# Interface mutations in a nanobody designed against a cyanobacterial HNH domain

The target is an HNH domain-containing protein from Cyanophyceae, possibly represented here by a single domain. The site combines helices and loops, with hydrophobic side chains lying among charged and polar ones.

Target sequence: MATACFGECPLCGRSLKLTFHHLIPKKLHRRTRFKKAYSKAELNQGVWICRLCHDGIHDHYDEMALAKHFPTLESIKTDPKIQRHAEWVAKQKVRC

Starting nanobody: QVQLVESGGGLVQVGGSLRLSCVVSGSIFGPTIMGWYRQAPGKRREMVADIVGRAFTDYAGSVKGRFTISRDNAKKTSYLQMNNVKPEDTGVYYCRLDTTGSYWGQGTQVTVSS

Computed backbone of the complex, before any changes:
């Protein structure tokens, strides 16, 4: 059986399968501004969050907004729009 | 463990300049936001400037054009260059580091005198 990343989502608090969110979105990594501003190790950093929270982040903000305003887990967690979405996600049932 | 130490505060005359430094000790992983906040007596702590990596900067409207934030990643240091200071710039200046959590320095006093 394939092993997947499971754990508590740091945004919604549910325990389920997690997905990886690059803090600096991957589409931006080859742009000169980002290559100059960050090491490859920094660009590869991310957080494990559930699919619904991950989708919500990208539904609210485009890649440049994410890189500019939300490059850390702390900045994501404290955003009122993301908090509101995560509160809704926290109420959703985990389905098999 | 991460610790932040501010330096460079002190007395400065109106219209003068001062440079604050914040040295980060400990391990830092991933992208960070480094920032400067200030608190005047009787007021809430307010954002002054922040810098995301070396890619983006942002400033409070009251300091835009007079203050400049920068960082030196090799030295794990952020700087706040304060030019053309005004009496309202008086307060305790705090360094902030934002990663998976928030870290704050102890603060450094800046006093603008006429």
């Amino acid at each position: 059986m394939a092993t997947a990343c499971f754990g508590e989502c740091p945004l919604c608090g549910r325990s389920l399968k997690l997905t990886f969110h690059h803090l600096i979105p991957k589409k931006l990594h080859r742009r000169t501004r980002f290559k100059k501003a960050y090491s490859k190790a920094e660009l590869n950093q991310g957080v494990w969050i559930c699919r619904l929270c991950h989708d919500g982040i990208h539904d609210h903000y485009d890649e440049m907004a994410l890189a500019k305003h939300f490059p850390t887990l702390e900045s994501i967690k404290t955003d009122p729009k993301i908090q509101r979405h995560a509160e809704w996600v926290a109420k959703q049932k985990v389905r098999c | 463990q991460v610790q932040l130490v501010e330096s460079g505060g002190g007395l400065v005359q109106v219209g003068g300049s001062l440079r604050l430094s914040c040295v980060v000790s400990g391990s830092i992983f991933g992208p960070t936001i480094m920032g400067w906040y200030r608190q005047a007596p009787g007021k809430r702590r307010e954002m002054v400037a922040d810098i995301v990596g070396r890619a983006f900067t942002d400033y409070a409207g009251s300091v835009k054009g007079r203050f400049t934030i920068s960082r030196d990643n090799a030295k794990k240091t952020s700087y706040l260059q304060m030019n053309n200071v005004k009496p309202e710039d008086t307060g305790v200046y705090y360094c902030r580091l934002d990663t998976t959590g928030s870290y704050w320095g102890q603060g450094t006093q800046v006093t603008v005198s006429s």

Both chains are numbered sequentially, without an antibody numbering scheme. Initially, nanobody CDR1 lies against target Leu23, Ile24, Tyr38, Gln45 and Pro71. CDR2 meets target Arg33, Phe34, Met64, Lys68 and Pro71, while CDR3 reaches target Thr72 and Glu74.

All structures and outcomes come from computational prediction, not from experiment. Each design is made from, and compared with, the best one so far, called the reference.

## 1. P31S + F56R

With P31S + F56R, predicted binding is much weaker. In the reference, CDR1 Pro31 nestles among target Leu23, Ile24, Tyr38, Gln45 and Pro71, and CDR2 Phe56 lies against target Arg33, Phe34, Met64 and Lys68. The mutant cannot be placed reliably. Serine offers less nonpolar surface and arginine brings positive charge toward basic residues, so either could be responsible.

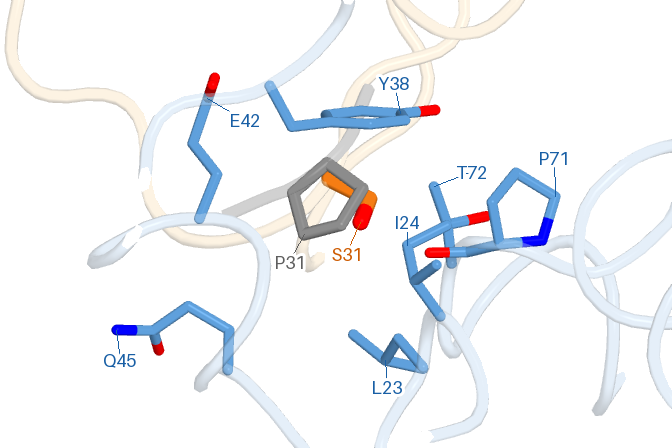
P31S, overlaid on the reference pose near target Leu23, Tyr38 and Pro71, with the old side chain gray, the new one orange and target residues blue. The close-ups each come from a single predicted structure, whose polar contacts are dashed; the text counts only contacts that most of the models share.

## 2. V52W + R54Y

The CDR2 mutant V52W + R54Y is a far poorer predicted binder. Nanobody Val52 originally rests on target Pro71, whereas nanobody Arg54 only grazes target Lys36 and Ala37. No dependable complex emerges after mutation. Tryptophan may be too large for the valine's space, although its effect cannot be separated from the tyrosine's.

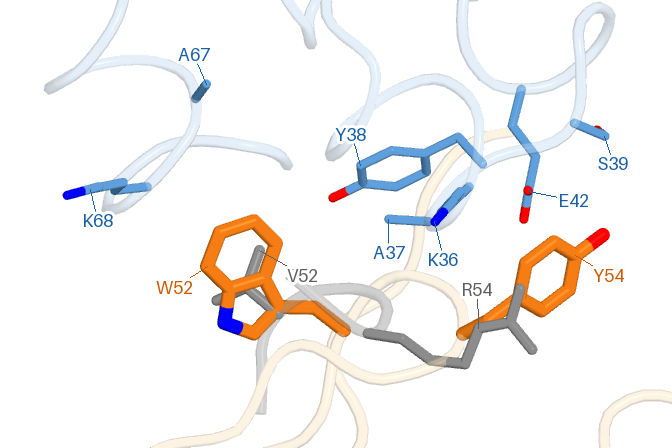
V52W + R54Y with target Lys36, Ala37, Tyr38 and Lys68.

## 3. P31K + G53Y

Predicted affinity decreases sharply with P31K + G53Y. The nanobody again loses the Pro31 ring from its largely hydrophobic surroundings, and a bulky ring replaces CDR2 Gly53, which only brushes target Tyr38. The new arrangement is uncertain, but burying a charged lysine in place of proline is plausibly costly.

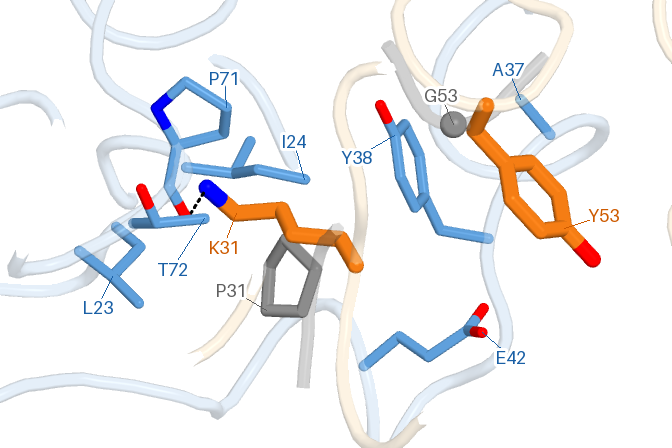
P31K + G53Y beside target Leu23, Ile24, Tyr38 and Pro71.

## 4. F56V + D98Y

F56V + D98Y is predicted to impair binding severely. In the reference, nanobody Phe56 spans target Phe34 and Met64, while CDR3 Asp98 hydrogen-bonds to target Thr72 and touches Glu74. The mutant has no well-defined binding mode. Valine may be too short to replace the ring, and tyrosine too long to reproduce the hydrogen bond.

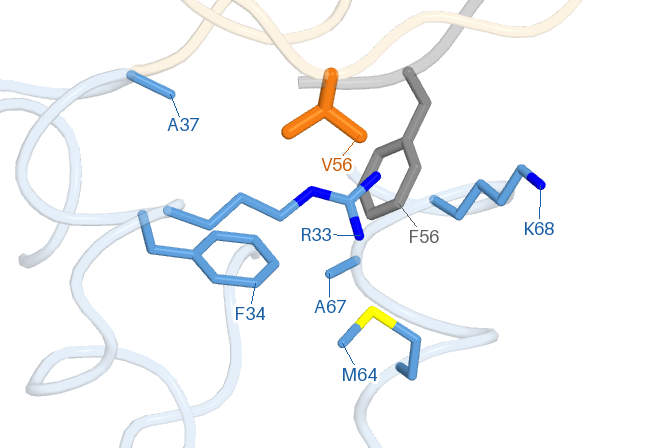
F56V among target Arg33, Phe34, Met64 and Lys68.

## 5. T32Y + V52L

For T32Y + V52L, computed binding goes down steeply. CDR1 Thr32 makes only marginal contact with target Thr72, and nanobody Val52 sits on target Pro71. Both replacements add bulk, which suggests crowding, but the modelled complex is too uncertain to show a clash.

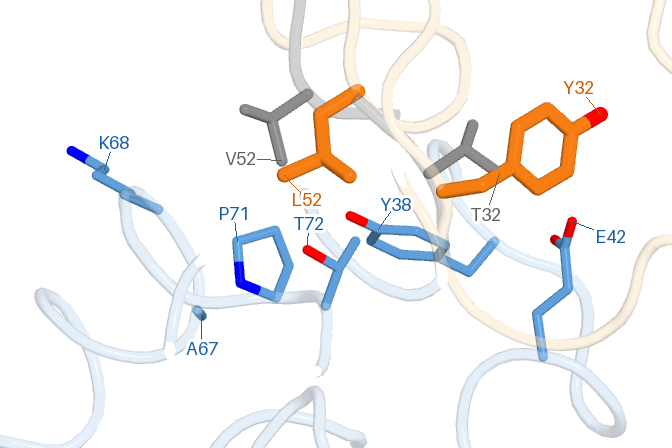
T32Y + V52L near target Tyr38, Pro71 and Thr72.

## 6. D98L

D98L alone makes predicted binding weaker. Leucine resembles the nanobody's Asp98 in shape, but its side chain cannot hydrogen-bond to target Thr72, and the mutant's position on the target is unresolved. This isolated change suggests that the polar surface at target Thr72 and Glu74 suits a polar partner.

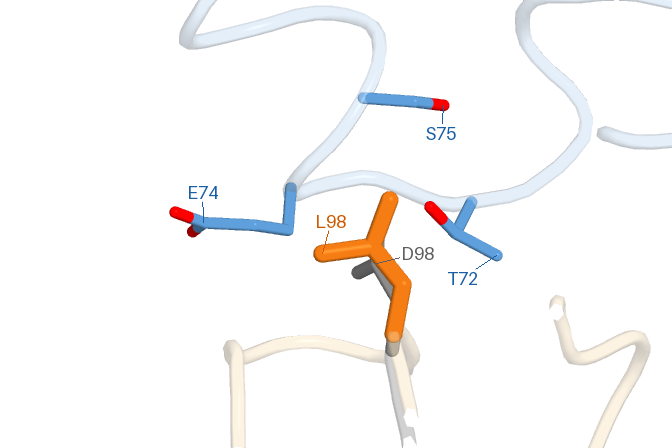
D98L next to target Thr72, Glu74 and Ser75.

## 7. A55L

A55L gives a better predicted binder. In CDR2, Ala55 reaches only target Arg33, whereas leucine also contacts target Phe34, Ala37 and Tyr38. The neighboring nanobody Phe56 gives up its contact with target Arg33. The longer, branched side chain probably more than compensates by covering additional nonpolar surface. This design becomes the reference.

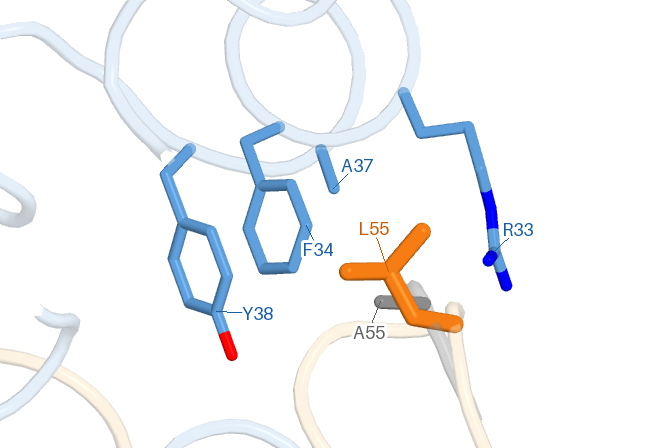
A55L against target Arg33, Phe34, Ala37 and Tyr38.

## 8. L55N + R96S

With L55N + R96S, predicted affinity decreases greatly. Polar asparagine replaces the leucine covering target Phe34, Ala37 and Tyr38, and the complex is no longer modelled with confidence. Lost hydrophobic packing is a likely cause. CDR3 Arg96 has no persistent target contact in this reference, but its replacement could matter indirectly.

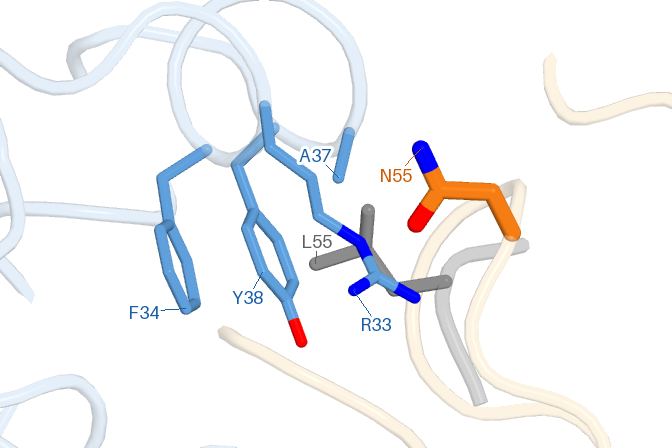
L55N with target Arg33, Phe34, Ala37 and Tyr38.

## 9. P31T + I33Y

The CDR1 pair P31T + I33Y yields much weaker predicted binding. Nanobody Pro31 and Ile33 both lean on target Pro71 in the reference, while the mutant's contacts cannot be assigned. Every replacement of nanobody Pro31 so far accompanies a large loss, consistent with a need for its compact, rigid ring, although each comes with a second mutation.

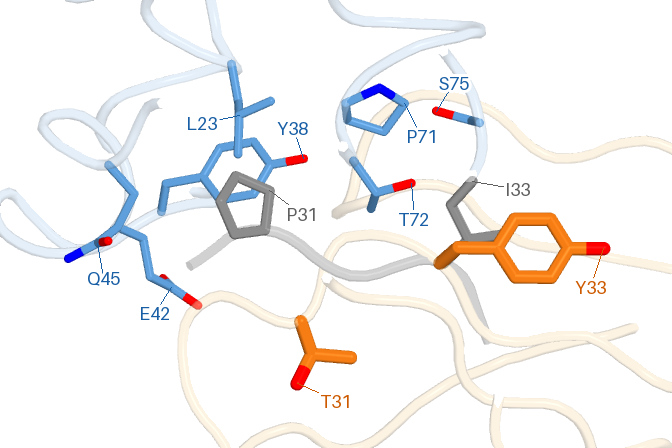
P31T + I33Y, overlaid on the reference pose near target Leu23, Tyr38, Pro71 and Thr72.

## 10. V52T + F56L

Computed binding goes down markedly with V52T + F56L. Threonine introduces a hydroxyl where nanobody Val52 meets target Pro71. Leucine removes the flat aromatic face lying against target Phe34, Met64, Ala67 and Lys68. No reliable placement results, suggesting that at least one of these CDR2 positions is sensitive even to conservative changes.

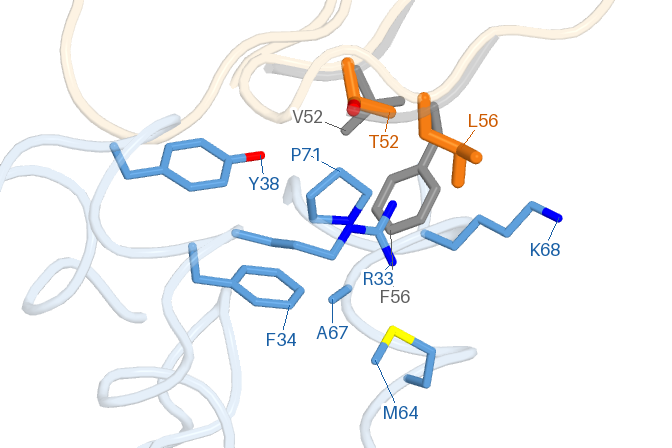
V52T + F56L, overlaid on the reference pose beside target Phe34, Met64, Lys68 and Pro71.

## 11. G53K + T100Y

G53K + T100Y is predicted to improve binding. Where glycine scarcely reaches target Tyr38, CDR2 Lys53 lies along target Ala37 and Tyr38 and forms a salt bridge with Glu42. In CDR3, Thr100 only skims target Leu73 and Glu74. Its tyrosine replacement packs against target Leu23 and Val47 and hydrogen-bonds to Gln45 and the Gly46 backbone.

Elsewhere, nanobody Ile33 gains contact with target Thr72, and nanobody Arg96 forms a salt bridge with target Glu74, which loses its backbone hydrogen bond to nanobody Thr99. Both new side chains pair a nonpolar body with a polar tip, which seems to suit these mixed surfaces, but their separate contributions are unknown. Both are carried forward.

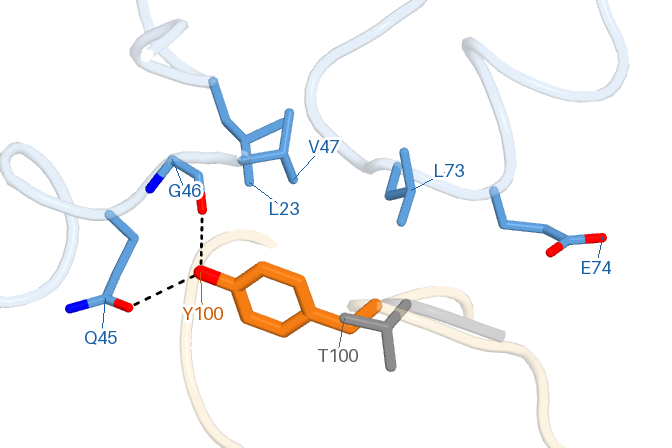
T100Y with target Leu23, Gln45, Gly46 and Val47.

## 12. G101F + S102Q

G101F + S102Q produces a much poorer predicted binder. In CDR3, Gly101 lightly touches target Glu74, while phenylalanine finds no lasting partner. Nanobody Gln102 keeps the serine's contact with that glutamate and adds a hydrogen bond. These contacts do not explain the loss; the loop may need glycine's flexibility.

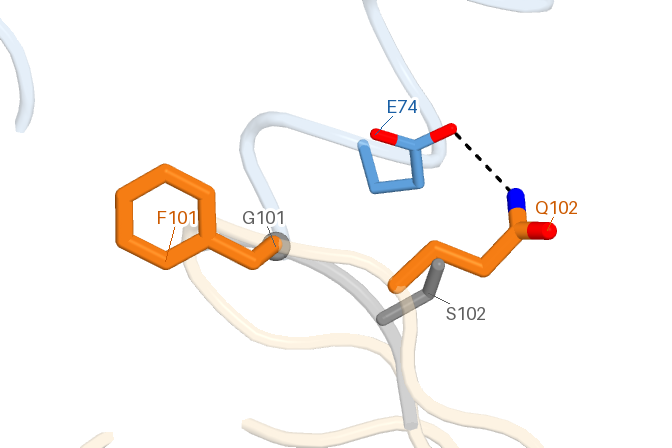
G101F + S102Q beside target Glu74.

## 13. Y100V + S102D

Predicted binding is far weaker with Y100V + S102D. Valine retains none of the tyrosine's contacts with target Leu23, Gln45, Gly46 and Val47. Nanobody Asp102 puts a negative charge beside target Glu74, whose salt bridge to nanobody Arg96 disappears. Lost packing and charge repulsion may both contribute, outweighing a regained hydrogen bond from nanobody Asp98 to target Thr72.

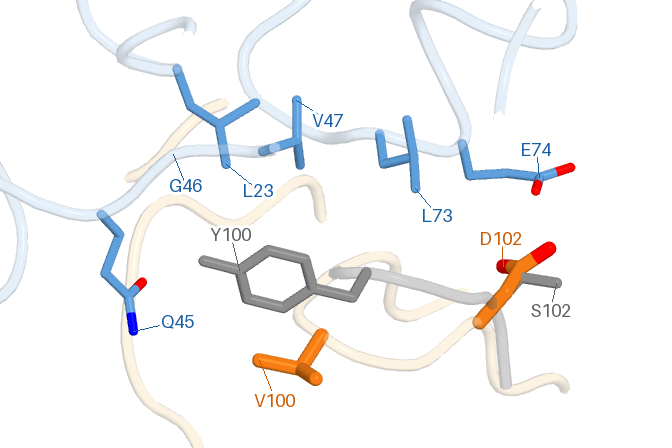
Y100V + S102D near target Leu23, Gln45, Val47 and Glu74.

## 14. Y100I + S102T

For Y100I + S102T, predicted affinity decreases substantially. Nanobody Ile100 makes no stable contact, and Thr102 has less contact with target Glu74 than serine does. The nanobody again loses its Arg96 salt bridge and regains its Asp98 hydrogen bond. Because no charge is added here, removal of the tyrosine is the simplest explanation shared with design 13, though neither design isolates it.

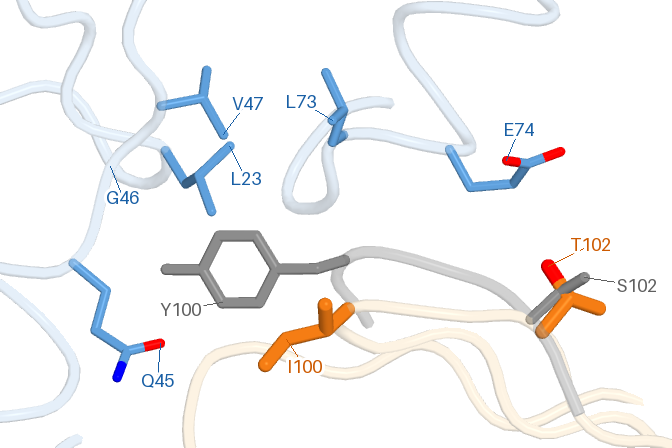
Y100I + S102T with target Leu23, Gln45, Val47 and Glu74.

## 15. M34L + T99N

Computed binding goes up with M34L + T99N. Neither methionine nor leucine at CDR1 position 34 engages the target consistently. In CDR3, Thr99 makes only glancing contacts, whereas Asn99 forms backbone-to-backbone hydrogen bonds with target Leu73 and Glu74. Since these bonds use the main chain, asparagine may act by favoring a suitable loop shape, and an internal effect of M34L is also possible. Both mutations enter the reference.

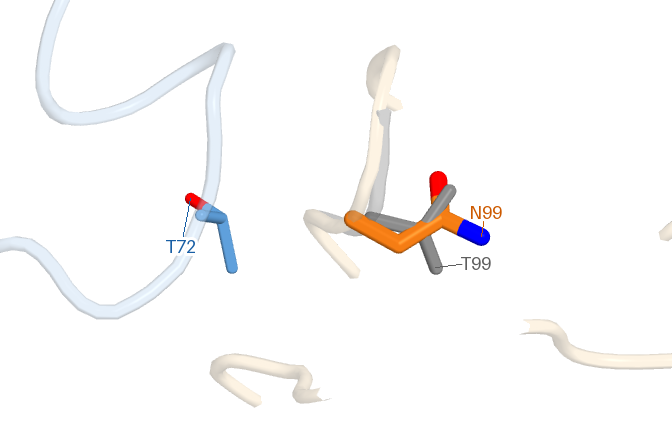
T99N beside target Thr72.

## 16. I33R + D98G

I33R + D98G is predicted to impair binding greatly. In the reference, nanobody Ile33 covers target Pro71 and Thr72, and nanobody Asp98 adjoins target Thr72 and Glu74. The mutant lacks a trustworthy bound structure. Arginine may fit poorly against the proline, while glycine removes a contacting side chain and could loosen CDR3.

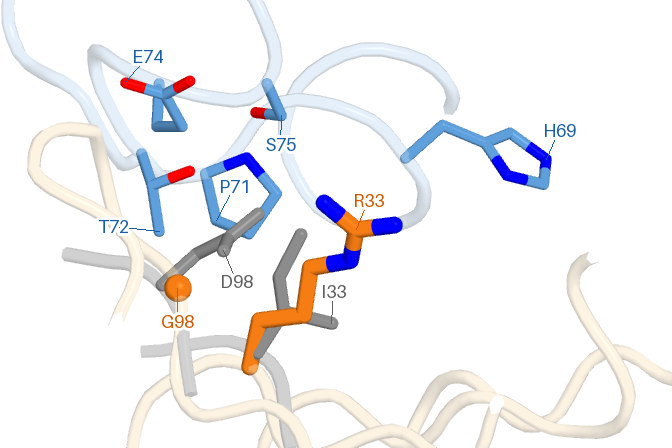
I33R + D98G, overlaid on the reference pose near target Pro71, Thr72 and Glu74.

## Final design and target preferences

Design 15 is the best overall. It carries M34L + G53K + A55L + T99N + T100Y, its interface is modelled confidently, and its predicted binding is much stronger than that of the starting nanobody.

Final nanobody: QVQLVESGGGLVQVGGSLRLSCVVSGSIFGPTILGWYRQAPGKRREMVADIVKRLFTDYAGSVKGRFTISRDNAKKTSYLQMNNVKPEDTGVYYCRLDNYGSYWGQGTQVTVSS

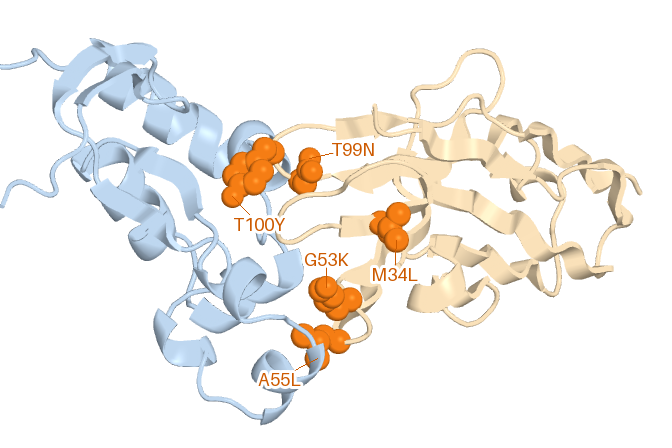
The whole final complex, with the target pale blue, the nanobody pale orange and side chains that differ from the start as orange spheres.

The predictions favor a closely fitted nonpolar center. Nanobody Pro31 sits among target Leu23, Ile24 and Tyr38, and nanobody Ile33 and Val52 rest on target Pro71. Leucine at position 55 and phenylalanine at 56 cover the helical surface around target Phe34.

Around this center, they favor side chains that reach polar partners: lysine at 53 for target Glu42, arginine at 96 for target Glu74, and tyrosine at 100 to combine packing with hydrogen bonds to target Gln45 and Gly46. Along the target stretch from Thr72 to Glu74, the preferred nanobody keeps the small Asp98, Gly101 and Ser102, with Asn99 supplying backbone hydrogen bonds.

Most of these preferences are inferred from paired mutations, since only A55L and D98L are tested alone. With that caveat, the predictions argue against adding polarity or bulk at nanobody positions 31, 33 and 52, making position 55 polar, replacing the aromatic rings at 56 and 100, putting a hydrophobic residue at 98, or adding negative charge beside target Glu74.